A nanobody against a DUF2087 domain-containing protein

The surface that this nanobody covered, on a DUF2087 domain-containing protein from Bacillales, spanned short strands, neighbouring loops and a helix, and mixed charged side chains with hydrophobic ones. Nothing was tested at the bench: all structures and all effects on binding were model predictions.

Target sequence: MKSSTNEAYKASVINNFMTREGRLRHIPAQYKKKLVILEHLVEQLEEGRVYPEKEINAYIQTYHEDFATIRREFIIHEYMSRDREMYVRNPRERWTKWEEV

Starting nanobody: QVQLQESGGGLVQPGGSLRLSCAASGFLFEDDTMSWVRQAPGEGREWVSVISGDGDSTYYVDSVKGRFTIARDNVKNTLYLLMDSLKSDDTAVYYCAKDRLNSRGRIDRYWGQGTQVTVSS

Residues are numbered sequentially along each chain, not by an antibody scheme. In the starting model, the binder's framework residue Trp47 lay against target Glu46, Arg49 and Val50, CDR2 covered the region around target Met86, and CDR3 reached target Arg49 and Tyr59. Each round altered the best design so far, called the baseline.

Round 1 tried Y59N+R109K. Binder Tyr59, in CDR2, had rested on target Val50, Asp83, Met86 and Val88, while Arg109, in CDR3, formed a salt bridge with target Glu46 near the like-charged Arg49. The variant scored far below the baseline. It could not be placed reliably, so the loss of a broad aromatic contact was only a plausible cause.

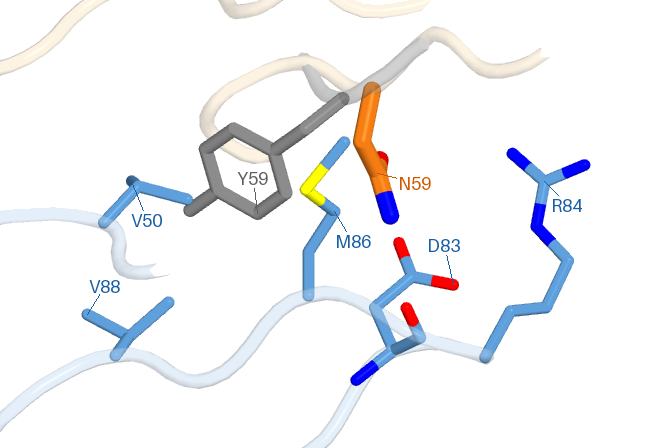
Y59N overlaid on the earlier pose beside target Val50, Asp83, Met86 and Val88, with the old side chain gray, the new one orange and target residues blue. In every panel, a dashed line is a polar contact in that particular model; the description keeps to bonds found in a majority of the models.

Round 2 made the CDR3 swaps D99W+G105T. Asp99 had formed a salt bridge with target Arg49, and Gly105 grazed target Tyr59 and Thr62. The calculation disfavored the pair. No trustworthy pose emerged, although tryptophan could not have supplied a negative charge beside the arginine.

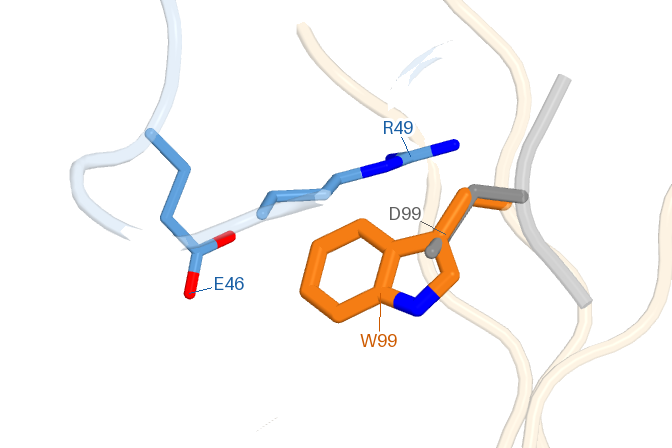
D99W beside target Glu46 and Arg49.

In round 3, S57H replaced a CDR2 serine that touched and hydrogen-bonded to target Glu85. This swap was predicted to diminish binding sharply. The pose was uncertain, but a ring may have been too bulky where a small hydroxyl had fitted.

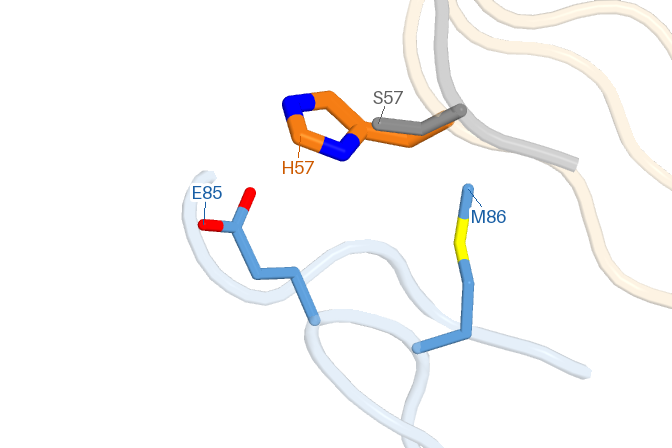
S57H beside target Glu85 and Met86.

Round 4, Y59F+L101V, removed the hydroxyl from the tyrosine covering target Val50 and Met86 and shortened a CDR3 leucine that leaned on target Tyr59. The modelled interaction got weaker. Without a dependable structure, neither conservative swap could be singled out.

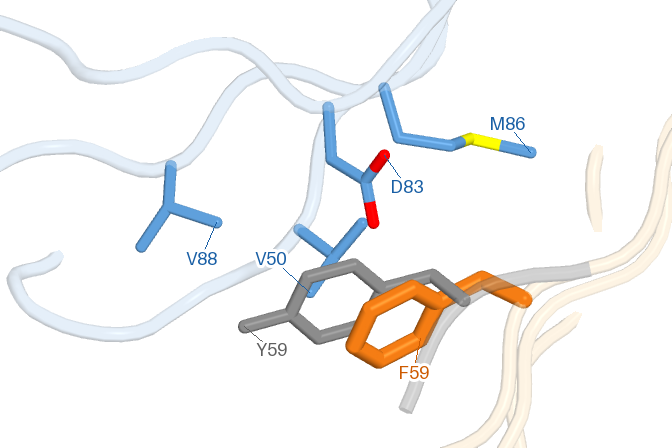
Y59F among target Val50, Asp83, Met86 and Val88.

Round 5 introduced S57N+T58E in CDR2, where Ser57 bonded to target Glu85 and Thr58 brushed target Arg84 and Met86. It scored below the baseline. The placement was unclear, though the added acid might have been repelled by target Glu85.

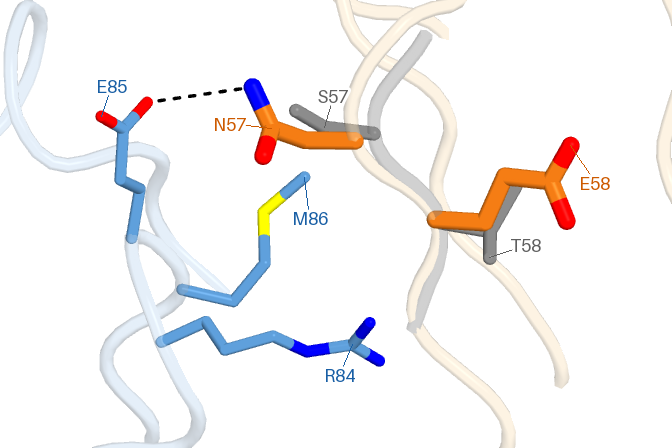
S57N+T58E near target Arg84, Glu85 and Met86.

Round 6, T58W+D99R, enlarged that lightly engaged threonine and reversed the charge facing target Arg49. The calculation strongly disfavored it. Repulsion between the arginines was a reasonable suspicion, with no reliable pose to confirm it.

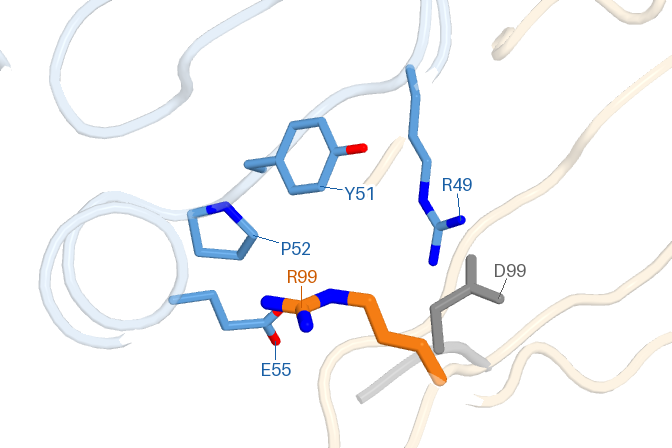
D99R overlaid on the earlier pose, with target Arg49, Tyr51, Pro52 and Glu55.

Round 7 applied N102R+G105W to CDR3, still on the starting design. Asn102 had no lasting contact, and Gly105 only skimmed target Tyr59 and Thr62. The pair was predicted to boost binding greatly and became the baseline. Trp105 lay against target Thr62, while Arg102 just reached target Ala58. Unchanged binder residues also gained hydrogen bonds: the Leu101 backbone to target Glu55, the Arg104 side chain to the backbone of target Gly22, and the Arg104 backbone to target Gln44. Binder Ile107 lost its packing against target Arg49. Replacing a flexible glycine may have settled the loop against the helix, but the swaps were not tested apart.

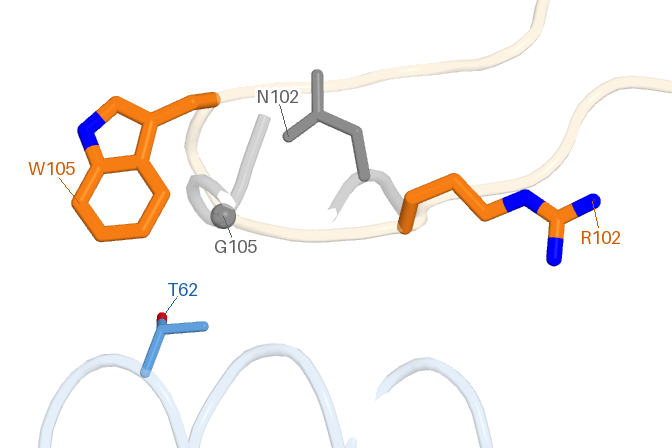
N102R+G105W with target Thr62.

Round 8 tried D99E+R104V. Asp99 had paired with target Arg49, while Arg104 lay across target Gly22, Tyr59, Thr62 and Tyr63 and hydrogen-bonded to the backbones of Gly22 and Thr62. The modelled interaction became much weaker. Glu99 kept the aspartate's contacts, whereas Val104 held only the tyrosines, and binder Trp105 left target Thr62. This pointed to the missing arginine as the likelier cause.

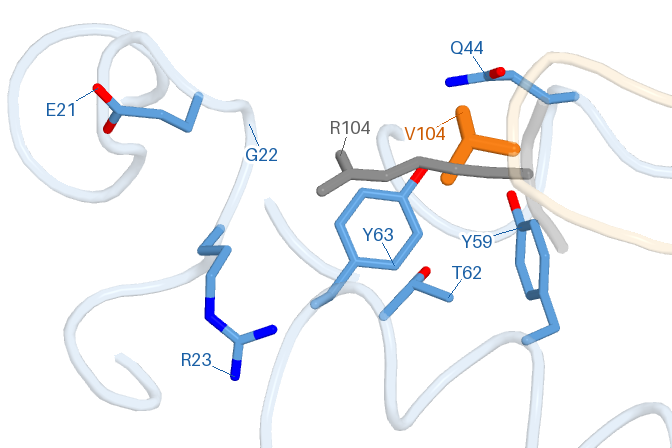
R104V near target Gly22, Gln44, Tyr59, Thr62 and Tyr63.

Round 9, T33V+R104V, combined the same arginine swap with a change to the CDR1 threonine resting on target Pro52. It scored far below the baseline. Val33 retained that contact, but Val104 reached only target Tyr63, and binder Trp105 again lost its hold, adding to the suspicion about position 104.

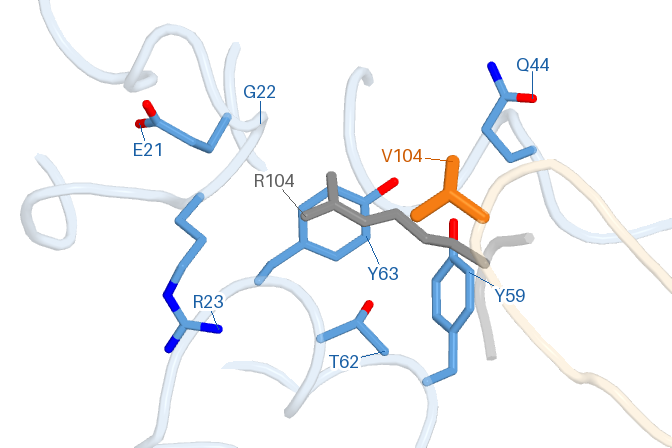
R104V with target Gly22, Gln44, Tyr59, Thr62 and Tyr63.

Round 10 made the single swap I107D, at a CDR3 isoleucine that scarcely met target Arg49. The calculation favored it, and it was carried forward. Asp107 formed a salt bridge with Arg49, suggesting that a complementary charge suited this spot better than a loose hydrophobic group. Elsewhere, binder Thr33 gained a hydrogen bond to target Glu55 and binder Trp47 reached target Gly48, while binder Asp99 stopped packing against Arg49 but kept its salt bridge.

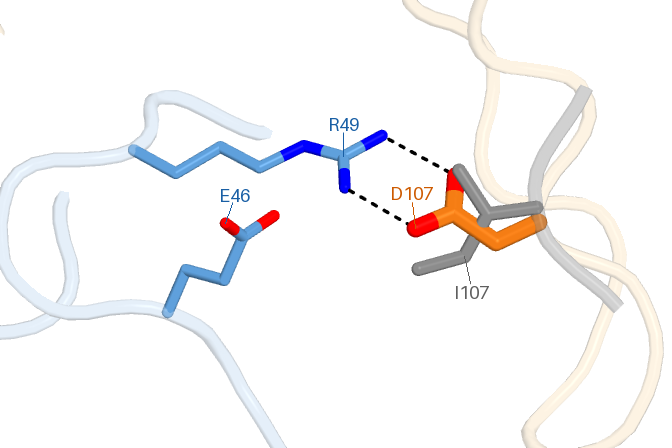
I107D beside target Glu46 and Arg49.

Round 11, W105F+D107I, shrank the ring on target Thr62 and restored isoleucine opposite target Arg49. Predicted binding fell steeply. Phe105 found no stable contact, the salt bridge from position 107 vanished, and binder Arg104 lost hydrogen bonds to target Gln44 and the Thr62 backbone while gaining one to the Glu21 backbone. Both swaps probably contributed.

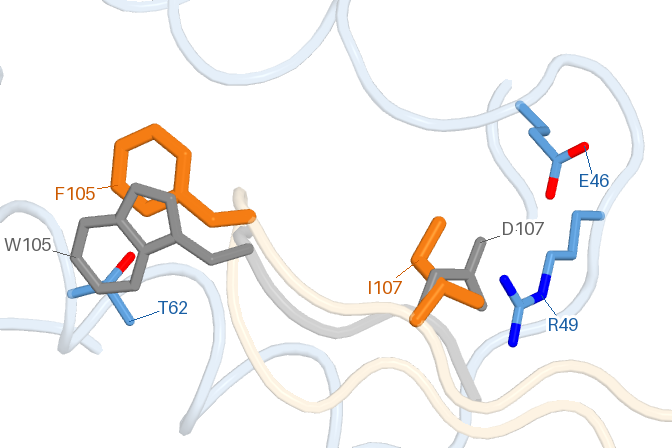
W105F+D107I with target Glu46, Arg49 and Thr62.

Round 12 brought R104T+D107W, replacing the arginine that spanned target Gly22 and the helix, along with the aspartate paired with target Arg49. The variant was heavily disfavored by the calculation. Thr104 touched target Thr62 and Tyr63, and Trp107 spread over target Arg49, Tyr51 and Tyr59, but binder Leu101 lost its contacts with Tyr51 and Glu55 of the target. New packing apparently could not repay the lost polar interactions.

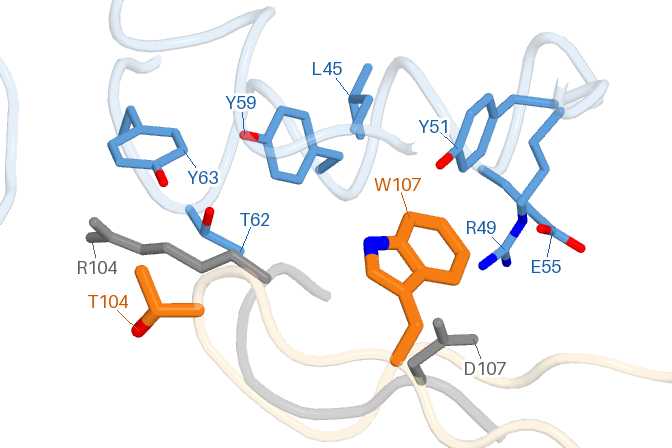
R104T+D107W among target Arg49, Tyr51, Tyr59, Thr62 and Tyr63.

In round 13, S57Y+R104Y put tyrosines in place of the serine bonded to target Glu85 and the arginine bonded to target Gly22 and Thr62. The design scored far below the baseline. Its pose was too uncertain for contacts to explain why.

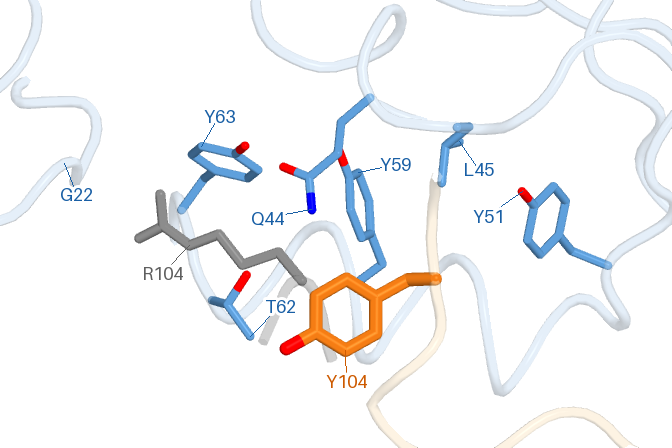
R104Y overlaid on the earlier pose, with target Gly22, Gln44, Tyr59, Thr62 and Tyr63.

Round 14 made R104Y alone, removing the same arginine from its seat on target Tyr59, Thr62 and Tyr63. The modelled interaction weakened greatly. Tyr104 merely grazed target Tyr59, and binder Trp105 came away from target Thr62. A rigid ring seemed unable to copy arginine's flexible reach and hydrogen bonding.

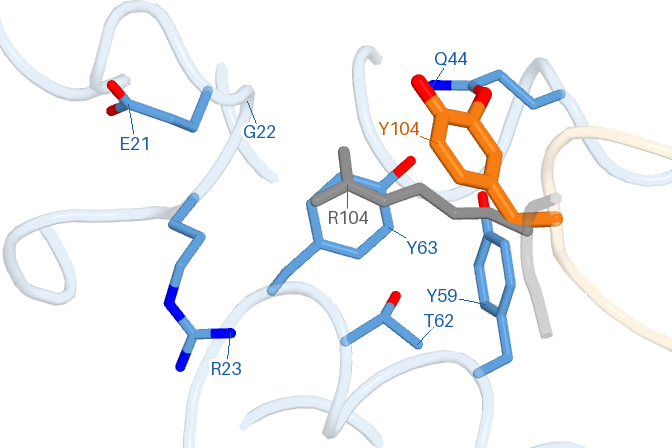
R104Y near target Gly22, Gln44, Tyr59, Thr62 and Tyr63.

Round 15, R104G+W105G, stripped away the neighbouring side chains that met the target helix around Thr62. It was predicted to diminish binding severely. Gly104 made no persistent contact and Gly105 only brushed target Tyr59. The loop had lost contact surface and probably become more mobile too.

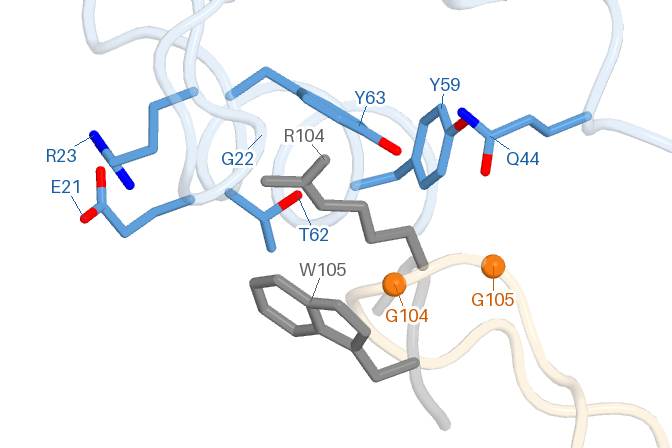
R104G+W105G with target Gly22, Gln44, Tyr59, Thr62 and Tyr63.

Round 16 tried T33I+L101E. Thr33 had touched target Pro52 and Leu101 lay against target Tyr51 and Tyr59; both hydrogen-bonded to target Glu55, the leucine through its backbone. The calculation strongly disfavored the pair. No firm pose was found, but isoleucine lacked the hydroxyl, and an acid would plausibly fit poorly among aromatic rings near Glu55.

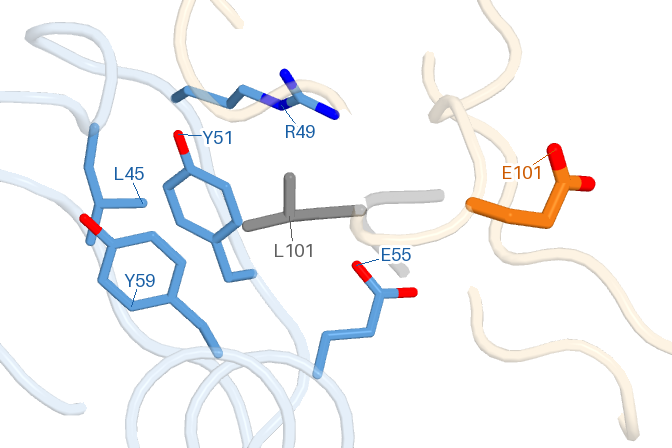
L101E overlaid on the earlier pose, with target Leu45, Arg49, Tyr51, Glu55 and Tyr59.

In round 17, R104D reversed the charge of the side chain bonded to the backbones of target Gly22 and Thr62. The result ranked far below the baseline. Asp104 made no lasting contact, and binder Trp105 lost target Thr62. A short carboxylate cannot donate hydrogen bonds to backbone carbonyls, which likely accounted for the loss.

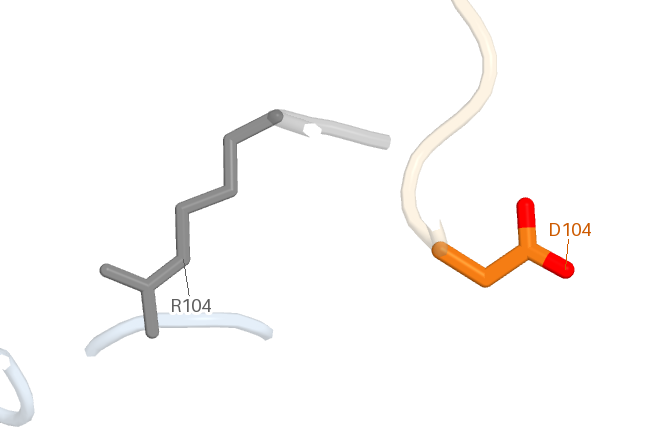
R104D, with the old binder overlaid on the new pose and no target residue near enough to draw.

Round 18 made the CDR3 swaps D99E+R100K. Asp99 had held a salt bridge to target Arg49, and Arg100 lightly touched target Arg49 and Glu55. The variant scored above the baseline and replaced it. Glu99 rested against Arg49 without the salt bridge, Lys100 settled against Glu55, and binder Arg104 regained packing on target Gly22. The binder also gave up hydrogen bonds from Thr33 to target Glu55 and from Arg104 to the target Thr62 side chain, as well as Lys65's salt bridge with target Asp83. This mixed exchange did not clearly explain the gain.

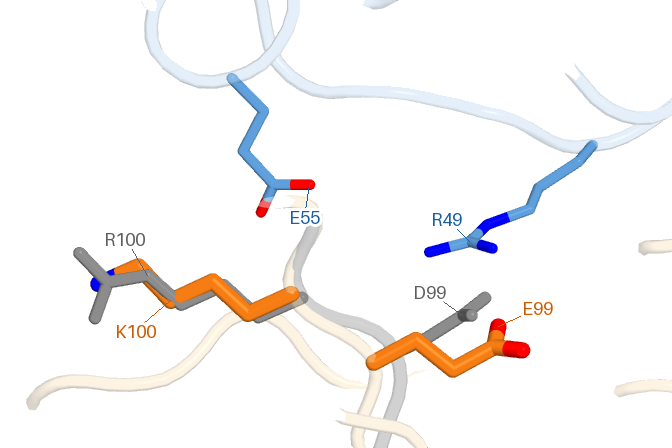
D99E+R100K beside target Arg49 and Glu55.

The best design overall carried D99E+R100K+N102R+G105W+I107D. It scored far above the starting nanobody, and its interface was predicted with confidence.

Final nanobody: QVQLQESGGGLVQPGGSLRLSCAASGFLFEDDTMSWVRQAPGEGREWVSVISGDGDSTYYVDSVKGRFTIARDNVKNTLYLLMDSLKSDDTAVYYCAKEKLRSRWRDDRYWGQGTQVTVSS

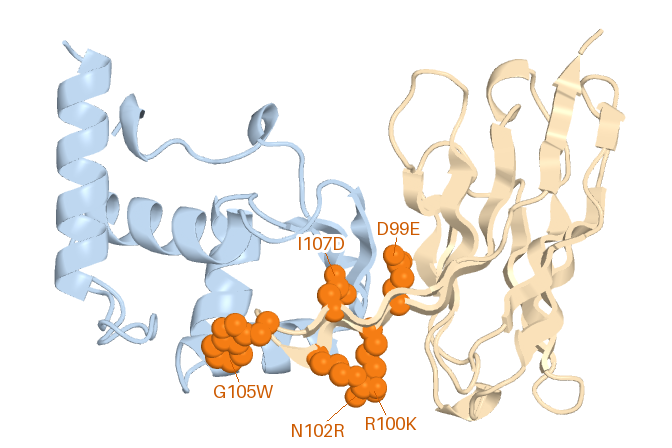
The whole final complex, with the target pale blue, the binder pale orange and side chains that differ from the start as orange spheres.

Against this target, the predictions favored a CDR3 with arginine at 104, lying along the target helix and donating hydrogen bonds to the backbones of Gly22 and Thr62. Every variant that replaced it scored far lower. They also favored tryptophan at 105 against target Thr62, introduced together with Arg102, and aspartate at 107 facing target Arg49. The preferred designs kept an acid at 99, best as glutamate paired with Lys100, and leucine at 101 against the target's tyrosines.

Outside CDR3, those designs retained binder Thr33 on target Pro52, the small Ser57 at target Glu85, and binder Tyr59 and the untested Trp47 and Val50 over the target's strands. The calculations argued against a ring at 57 and any tested substitute at 104. Less directly, because the swaps came in pairs, they argued against a positive or bulky residue at 99, an acid at 101, and smaller side chains at binder positions 59 and 105.